# Editing a minibinder against a bacterial polymerase nucleotidyl transferase domain-containing protein

Target sequence: MERGTLGSRGERYNQHGDAMSNPAEVLAVLAGHLPELHTHAVSGLWVFGSAARGELRPDSDVDVLVEFDRPVSLFEFSRLRRRLEHLLGRRVDLVTRDALKPQMRERILNEAVRAA

Starting binder, 94 residues: QEEEEEEEEEEEFEDLLDFYKQAARLFKKDRGYSEEFAQKYKDELIKTFKKYKNPKFWKRMLKVLKKFVAFDEELEEEYSELIEEIEEFVEENQ

Here is the predicted structure of the unmutated complex.
């Protein structure tokens, strides 16, 4: 029994989705925009949650953890989040480490995959 | 000059709404904020309220803020005075 039937699943992505369904595609798009991400003060970017676990559905949000190299305002934060949505074609939930409860940080960091 | 100020005001309100709508989603998923995070962004909200006195925008913002604080009693307590102040402003300027 072929586990995953990868060709078939890849074809489903290409045939009907305008949204990215695996972390490699998400990571590639984000990596391709590094100069722009730096203009938003980004010093690090990771994907976590369903996308990192390979469980991303066509209508799922992409969970993104961000590090900044300076303090950013809520306005700058929101602009980055919306820019990420445009780049990925999906809803983005954007968090920093300090926005999360300490107990959740360990779990999220263990599964996070670096994009940039 | 007046047109540029109105455009900036609208952009800042859109960013503010977006931020707190996402914050509400994040609370639904993860529950809780660090105290430093909550205080940092509350101050920016207060500063914006003092800067832009547009009743239509703050009426919309109230709906978002009430949804945001509904997930956590500590958030509700933290934001209660500010929400009441905004409510009074909206009612007095309808």
């Amino acid at each position: 029994m072929e586990r995953g039937t990868l060709g078939s699943r890849g074809e489903r992505y290409n045939q009907h989705g305008d949204a990215m369904s695996n972390p490699a595609e998400v990571l590639a798009v984000l990596a391709g925009h590094l100069p722009e991400l730096h203009t938003h003060a980004v010093s690090g970017l990771w994907v976590f949650g369903s996308a990192a676990r390979g469980e991303l559905r066509p209508d799922s949000d992409v969970d993104v953890l961000v590090e900044f190299d300076r303090p950013v305002s809520l306005f700058e934060f929101s602009r980055l989040r919306r820019r990420l949505e445009h780049l990925l074609g999906r809803r983005v939930d954007l968090v920093t480490r300090d926005a999360l409860k300490p107990q959740m940080r360990e779990r999220i960091l263990n599964e996070a995959v670096r994009a940039a | 000059q007046e047109e540029e100020e109105e455009e900036e005001e609208e952009e800042e309100f859109e960013d503010l709404l977006d931020f707190y709508k996402q914050a509400a989603r994040l609370f639904k998923k993860d529950r809780g904020y660090s105290e430093e995070f909550a205080q940092k962004y509350k101050d920016e909200l207060i500063k914006t309220f003092k800067k832009y006195k547009n009743p239509k925008f703050w009426k919309r913002m109230l709906k978002v803020l009430k949804k945001f604080v509904a997930f956590d009693e500590e958030l509700e307590e933290e934001y209660s005075e500010l929400i009441e102040e905004i409510e009074e402003f909206v009612e007095e300027n309808q």

All structures and changes in binding described here are computed, not measured.

## Trial 1: p.Asp30Met and p.Tyr33Glu

In a loop of the starting binder, our first reference, Asp30 grazes target Lys101 and Met104, and Tyr33 rests on target Ala99. What if they become methionine and glutamate?

Prediction: The edits are predicted to destabilize the complex greatly and are dropped. No reliable binding arrangement emerges, so contacts cannot explain the loss.

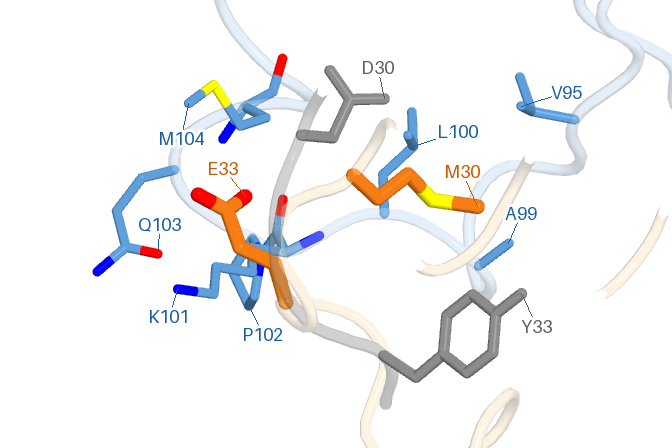
p.Asp30Met and p.Tyr33Glu overlaid on the earlier pose near target Ala99, Lys101 and Met104, with old side chains gray, new ones orange and target residues blue. Only one of the repeated predictions is pictured each time, with dashes for its possible hydrogen bonds; some don't hold up in repeat predictions, and the text doesn't count them.

## Trial 2: p.Glu14Lys and p.Arg25Phe

In binder helix 1, Glu14 brushes target Arg82, while Arg25 forms a salt bridge with target Asp93 and lies close to target Arg81 and Arg91. How do lysine at 14 and phenylalanine at 25 fare?

Prediction: The variant is predicted to bind worse and is set aside. Phe25 touches target Asp93 but cannot pair with its charge, and Lys14 brings a positive charge beside target Arg82. Either could be costly.

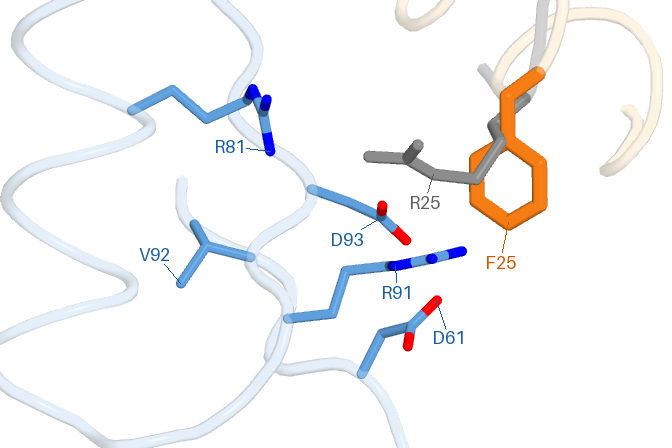
p.Arg25Phe with target Arg81, Arg91 and Asp93.

## Trial 3: p.Phe19Trp and p.Glu44Ser

Binder Phe19, in helix 1, lies against target Leu74 and Phe77. Glu44, in helix 2, contacts target Ser73 and Leu74 and hydrogen-bonds to the Leu74 backbone. What follows from tryptophan at 19 and serine at 44?

Prediction: The predicted effect is strongly negative, and the reference stays. Trp19 keeps both hydrophobic partners, but Ser44 loses hold of the target, and binder Asp18 loses its hydrogen bond to target Ser78. Serine is probably too short, and the larger ring may also disturb the fit.

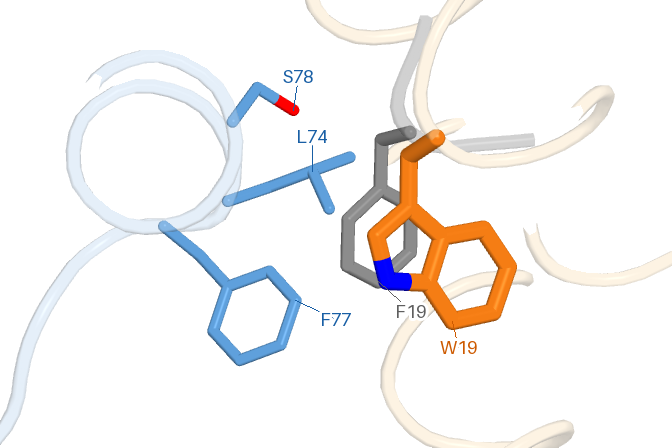
p.Phe19Trp with target Leu74, Phe77 and Ser78.

## Trial 4: p.Asp15Glu and p.Thr48Val

Binder Asp15, in helix 1, touches target Phe75, makes a backbone hydrogen bond with Ser78 and forms salt bridges with Arg79 and Arg82. Thr48, in helix 2, skims target Phe75. What do glutamate at 15 and valine at 48 do?

Prediction: The pair is computed to be highly unfavorable and is discarded. Val48 settles against target Phe75, but Glu15 loses the Arg82 bridge and the Ser78 bond. The shorter aspartate seems better placed to reach both arginines.

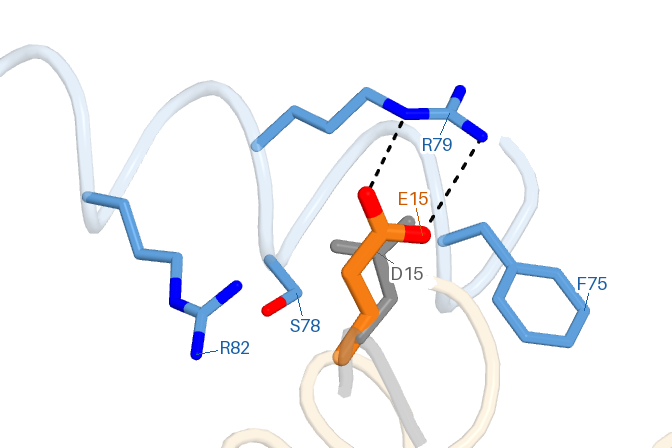
p.Asp15Glu with target Phe75, Ser78, Arg79 and Arg82.

## Trial 5: p.Gly32Ser and p.Tyr41Val

Binder Gly32, in the loop, lightly touches target Ala99 and Lys101, and Tyr41, in helix 2, leans on target Leu74. What happens with serine at 32 and valine at 41?

Prediction: This design is predicted to bind much worse and is not kept. Ser32 gains a hydrogen bond to target Lys101, but Val41 hardly reaches Leu74. Losing the ring's hydrophobic cover may outweigh the new bond.

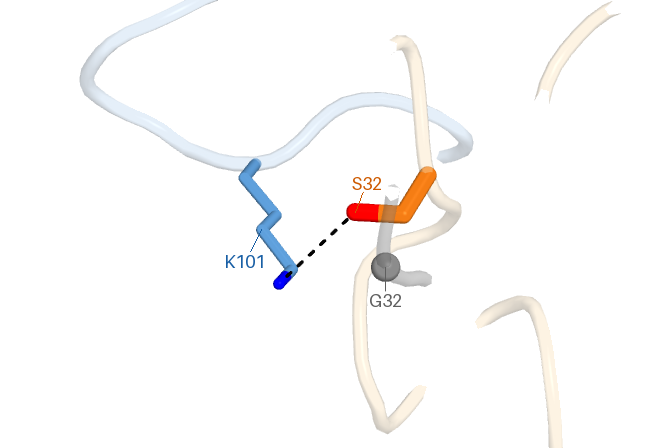
p.Gly32Ser with target Lys101.

## Trial 6: p.Arg25Glu and p.Gly32Pro

Binder Arg25 pairs with target Asp93, and Gly32 sits at the edge of target Ala99 and Lys101. How does the complex respond to glutamate at 25 and proline at 32?

Prediction: The predicted effect is severely negative, so the reference stands. The binder cannot be placed with confidence, leaving only chemical guesses: glutamate could repel target Asp93, and the loop may need glycine's flexibility.

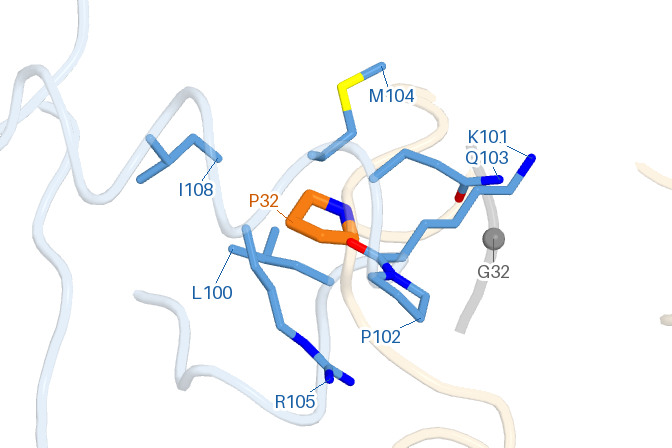
p.Gly32Pro overlaid on the earlier pose near target Leu100, Lys101 and Met104.

## Trial 7: p.Leu26Asn and p.Phe37Tyr

Binder Leu26, in helix 1, meets target strand residues Asp93 and Val95, while Phe37, in helix 2, covers target Asp98 and Ala99. What comes of asparagine at 26 and tyrosine at 37?

Prediction: The edits are predicted to stabilize the complex, and both enter the reference. Asn26 stays against target Val95 and adds a hydrogen bond to the Leu94 backbone, while Tyr37 rests on Ala99. An amide plausibly suits an exposed strand backbone, though neither edit is tested alone.

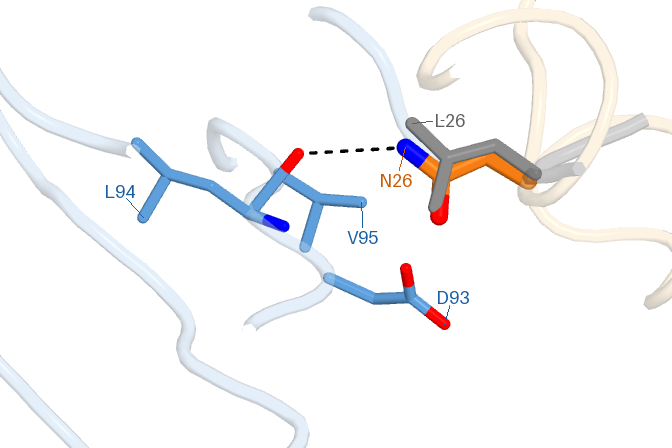
p.Leu26Asn with target Asp93, Leu94 and Val95.

## Trial 8: p.Asp18Glu and p.Lys40Arg

Binder Asp18, in helix 1, hydrogen-bonds to target Ser78 and pairs with Arg81. Lys40, in helix 2, brushes target Val72. What if they become glutamate and arginine, keeping their charges?

Prediction: The change is computed to be unfavorable and is dropped. Arg40 bonds to the target Val72 backbone, but Glu18 only grazes Arg81 and Arg91, and binder Asp15 loses its bridge to target Arg79. Side-chain length appears to matter here as well as charge.

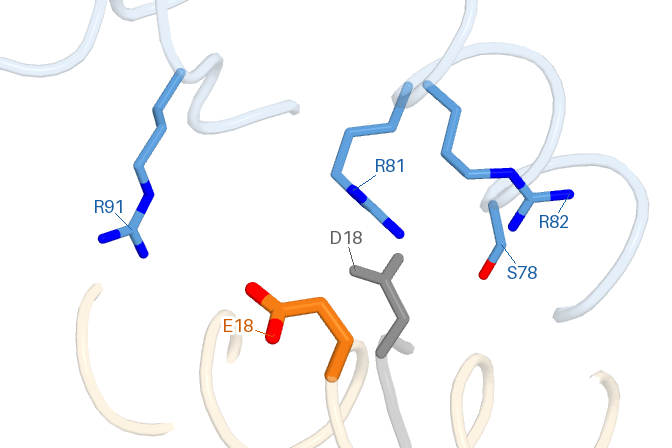
p.Asp18Glu with target Ser78, Arg81, Arg82 and Arg91.

## Trial 9: p.Arg31Lys and p.Glu36Phe

In the reference, loop residue Arg31 lies against target Phe48 and forms a salt bridge with Asp63, while Glu36, in helix 2, has no lasting target contact. How do lysine at 31 and phenylalanine at 36 compare?

Prediction: The variant is predicted to bind worse, and neither edit is retained. Lys31 bridges target Asp63 and Asp93 but leaves Phe48, and Phe36 covers target Asp98 and Ala99. Binder Gln22 and Asn26 both lose their bonds to the target Leu94 backbone, which may outweigh the added contacts.

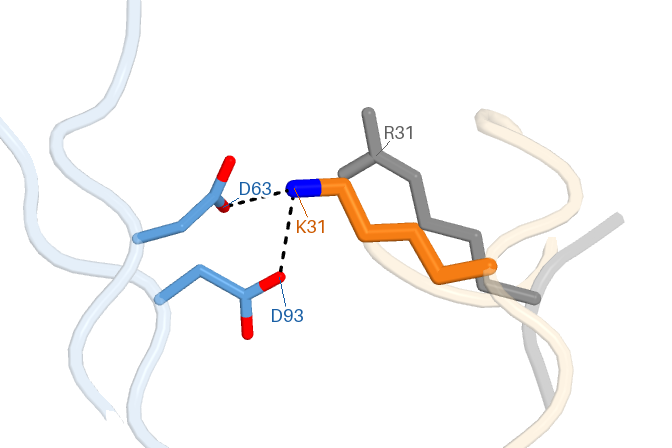
p.Arg31Lys with target Asp63 and Asp93, the old binder overlaid on the new pose.

## Trial 10: p.Gln22Glu and p.Glu36Tyr

Binder Gln22, in helix 1, touches target Arg81 and Asp93 and bonds to the Leu94 backbone, whereas Glu36 has no stable partner on the target. What do glutamate at 22 and tyrosine at 36 bring?

Prediction: They are predicted to destabilize the complex sharply and are discarded. Glu22 pairs with target Arg81 and Arg91 but approaches the like-charged Glu85, and Tyr36 meets target Asp98 and Ala99. Both bonds to target Leu94 vanish again, suggesting that new salt bridges do not replace them.

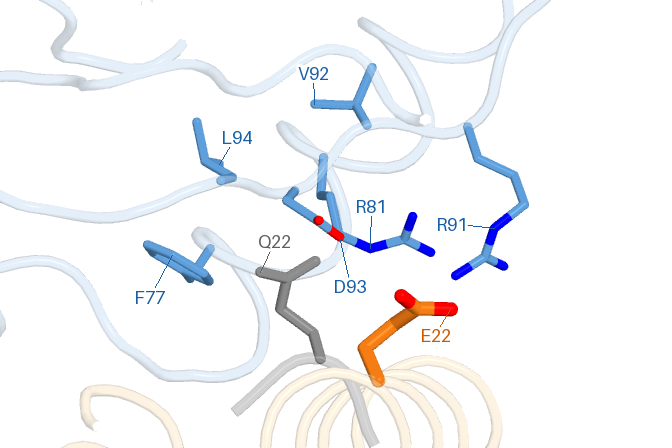
p.Gln22Glu with target Arg81, Arg91, Asp93 and Leu94.

## Trial 11: p.Phe19His and p.Glu36Ala

Binder Phe19 sits against target Leu74 and Phe77, and Glu36 makes no persistent contact. What is the effect of histidine at 19 and alanine at 36?

Prediction: It is computed to be very unfavorable, leaving the reference unchanged. His19 loses its hydrophobic partners, and Ala36 just skims target Asp98. Taken with the tryptophan trial, this suggests a patch suited to phenylalanine's size and nonpolar character.

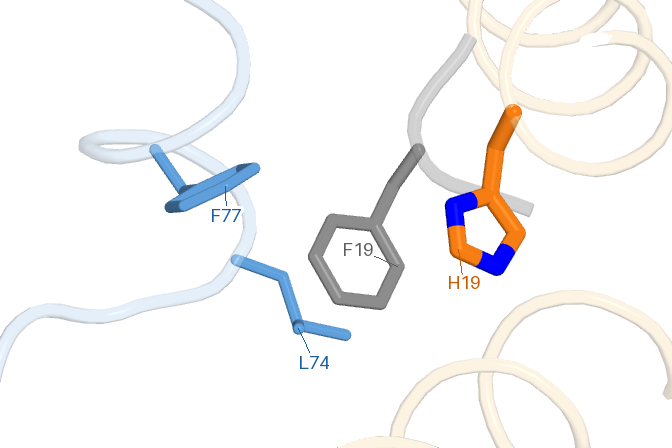
p.Phe19His with target Leu74 and Phe77.

## Trial 12: p.Gln22Met and p.Tyr41Glu

Binder Gln22 bonds to the target Leu94 backbone, and Tyr41 covers target Leu74. What if methionine takes position 22 and glutamate position 41?

Prediction: The design is predicted to bind far worse and is set aside. Without a dependable model of the complex, the cause is uncertain. Methionine lacks the hydrogen-bonding amide, and a carboxylate is probably a poor neighbor for leucine.

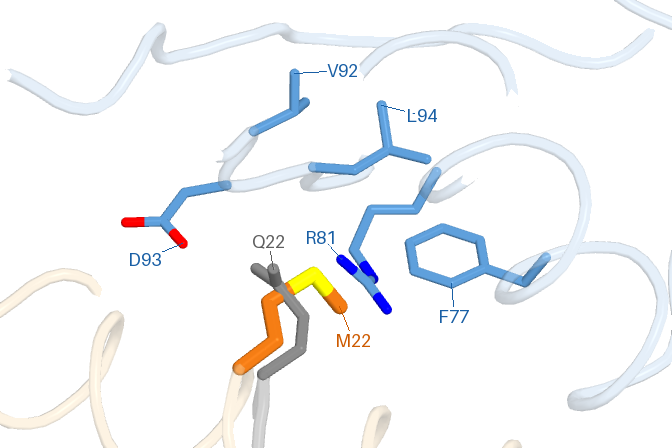
p.Gln22Met with target Arg81, Asp93 and Leu94.

## Trial 13: p.Tyr41Lys and p.Leu75Ile

Binder Tyr41 rests on target Leu74, while binder Leu75, in helix 4, has no regular contact with the target. How do lysine at 41 and isoleucine at 75 perform?

Prediction: The predicted effect is strongly negative, and both edits are dropped. The binder shifts: Lys41 scarcely meets target Leu74, binder Leu16 loses that same partner, and Ile75 remains unengaged. Like the valine and glutamate variants, this hints that position 41 needs its aromatic ring.

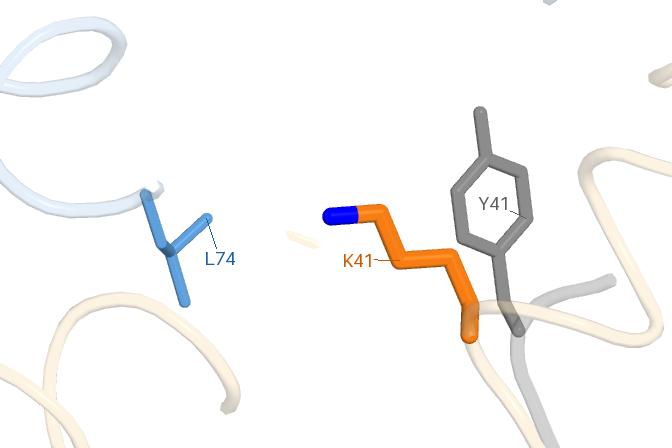
p.Tyr41Lys with target Leu74, the old binder overlaid on the new pose.

## Trial 14: p.Leu16Tyr and p.Glu44Tyr

Binder Leu16, in helix 1, touches target Leu74, and Glu44 contacts target Ser73 and bonds to the Leu74 backbone. What happens when both become tyrosine?

Prediction: The pair is predicted to destabilize the complex substantially and is not kept. Tyr16 reaches target Leu74 and Phe75, but Tyr44 disengages, as serine did. Glutamate's backbone hydrogen bond seems hard to replace.

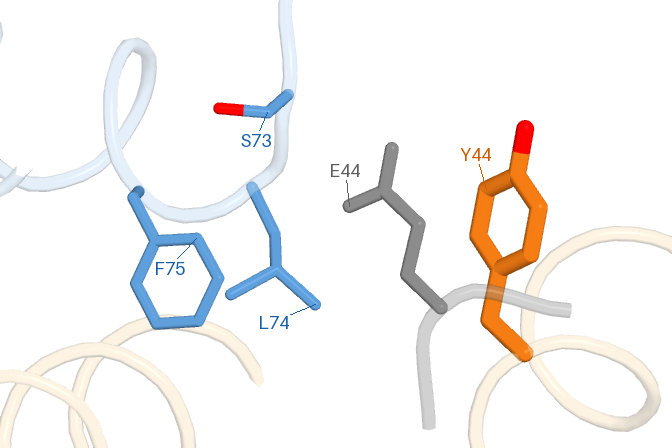
p.Glu44Tyr with target Ser73, Leu74 and Phe75.

## Trial 15: p.Asp15Leu and p.Arg31Ile

Binder Asp15 pairs with target Arg79 and Arg82, and Arg31 contacts target Phe48 and pairs with Asp63. What follows from leucine at 15 and isoleucine at 31?

Prediction: The result is computed to be unfavorable, so the reference stays. Leu15 lies against target Phe75, Ser78 and both arginines. Ile31 meets target Phe48 and Ile108 and forms a backbone hydrogen bond with Lys101. These contacts apparently fail to compensate for the lost salt bridges.

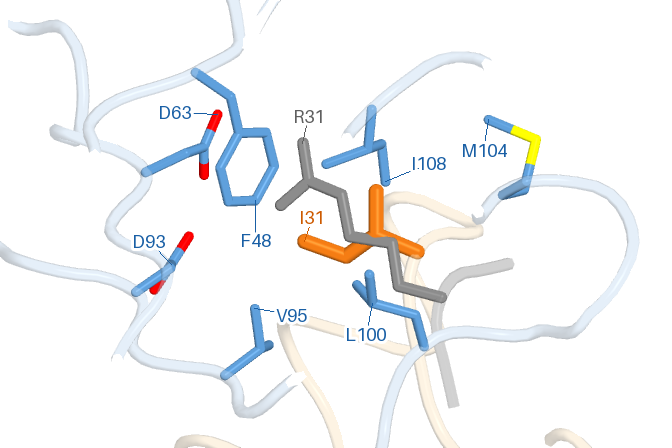
p.Arg31Ile with target Phe48, Asp63 and Ile108.

## Trial 16: p.Glu12Asp and p.Tyr33Phe

Binder Glu12, in helix 1, touches target Phe75, and loop residue Tyr33 rests on target Ala99. What do aspartate at 12 and phenylalanine at 33 change?

Prediction: The variant is predicted to bind better and becomes the reference, carrying both edits. Asp12 still touches target Phe75, while Phe33 only brushes Ala99. These contacts do not explain the gain.

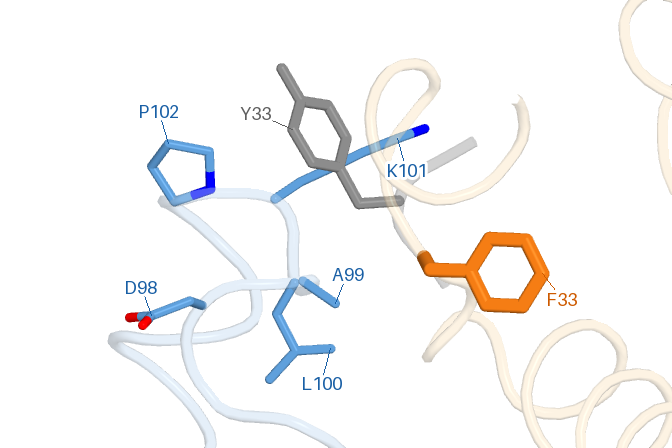
p.Tyr33Phe with target Asp98, Ala99 and Leu100.

## Trial 17: p.Lys29Leu and p.Arg31His

Binder Lys29, in helix 1, forms salt bridges with target Asp63 and Asp93, and Arg31 contacts target Phe48 and Asp63. How do leucine at 29 and histidine at 31 fare?

Prediction: The predicted effect is heavily negative, and both are discarded. Leu29 loses contact, while His31 meets target Phe48, Leu100 and Ile108 without a salt bridge. The target's aspartates probably need their positive partners. Of the residues tried at 31, only arginine engages both Phe48 and Asp63.

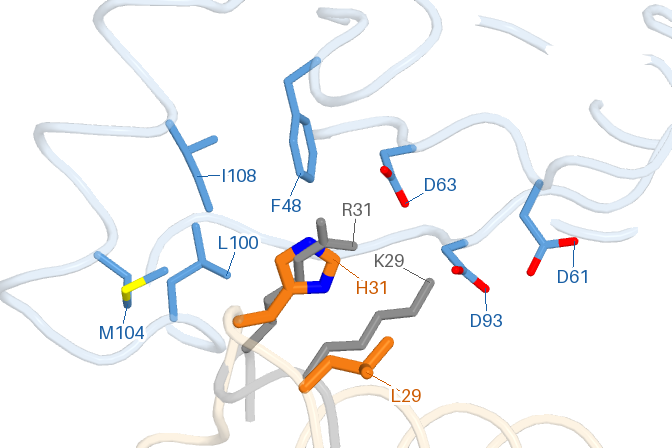
p.Arg31His and p.Lys29Leu with target Phe48, Asp63, Asp93, Leu100 and Ile108.

## The final design

The best design comes from trial 16 and carries p.Glu12Asp, p.Leu26Asn, p.Tyr33Phe and p.Phe37Tyr. It is predicted to bind far better than the starting binder, with a confidently modelled interface.

Final sequence: QEEEEEEEEEEDFEDLLDFYKQAARNFKKDRGFSEEYAQKYKDELIKTFKKYKNPKFWKRMLKVLKKFVAFDEELEEEYSELIEEIEEFVEENQ

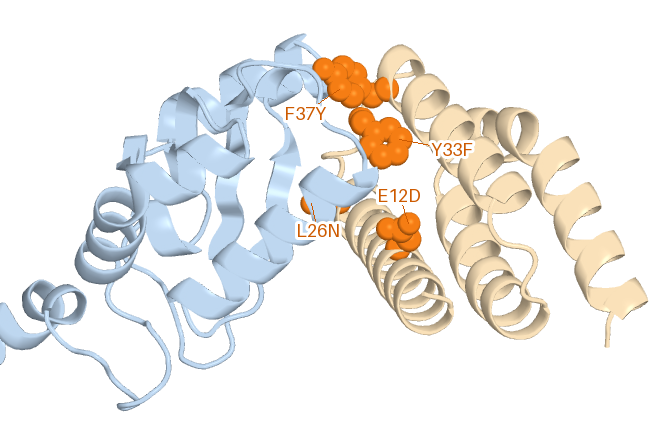
The whole final complex, with the target pale blue, the binder pale orange and side chains that differ from the start as orange spheres.

## What does this target want from a binder?

Because the edits come in pairs, preferences at single positions are inferences. The predictions favor hydrophobic cover for target Leu74 and Phe77, supplied by binder Leu16, Phe19 and Tyr41, with Glu44 bonding to the target Leu74 backbone. They favor short acidic side chains at binder positions 15 and 18, facing target Ser78, Arg79, Arg81 and Arg82.

Along the target's strands, they favor binder amides at 22 and 26 for the Leu94 backbone, and binder Arg25, Lys29 and Arg31 for Asp63 and Asp93. Near target Ala99, the best design has aromatic rings at 33 and 37 and keeps Gly32.

The predictions argue against lengthening the binder's aspartates at 15 and 18, replacing its rings at 19 and 41, and trading its salt bridges or backbone hydrogen bonds for extra nonpolar contact.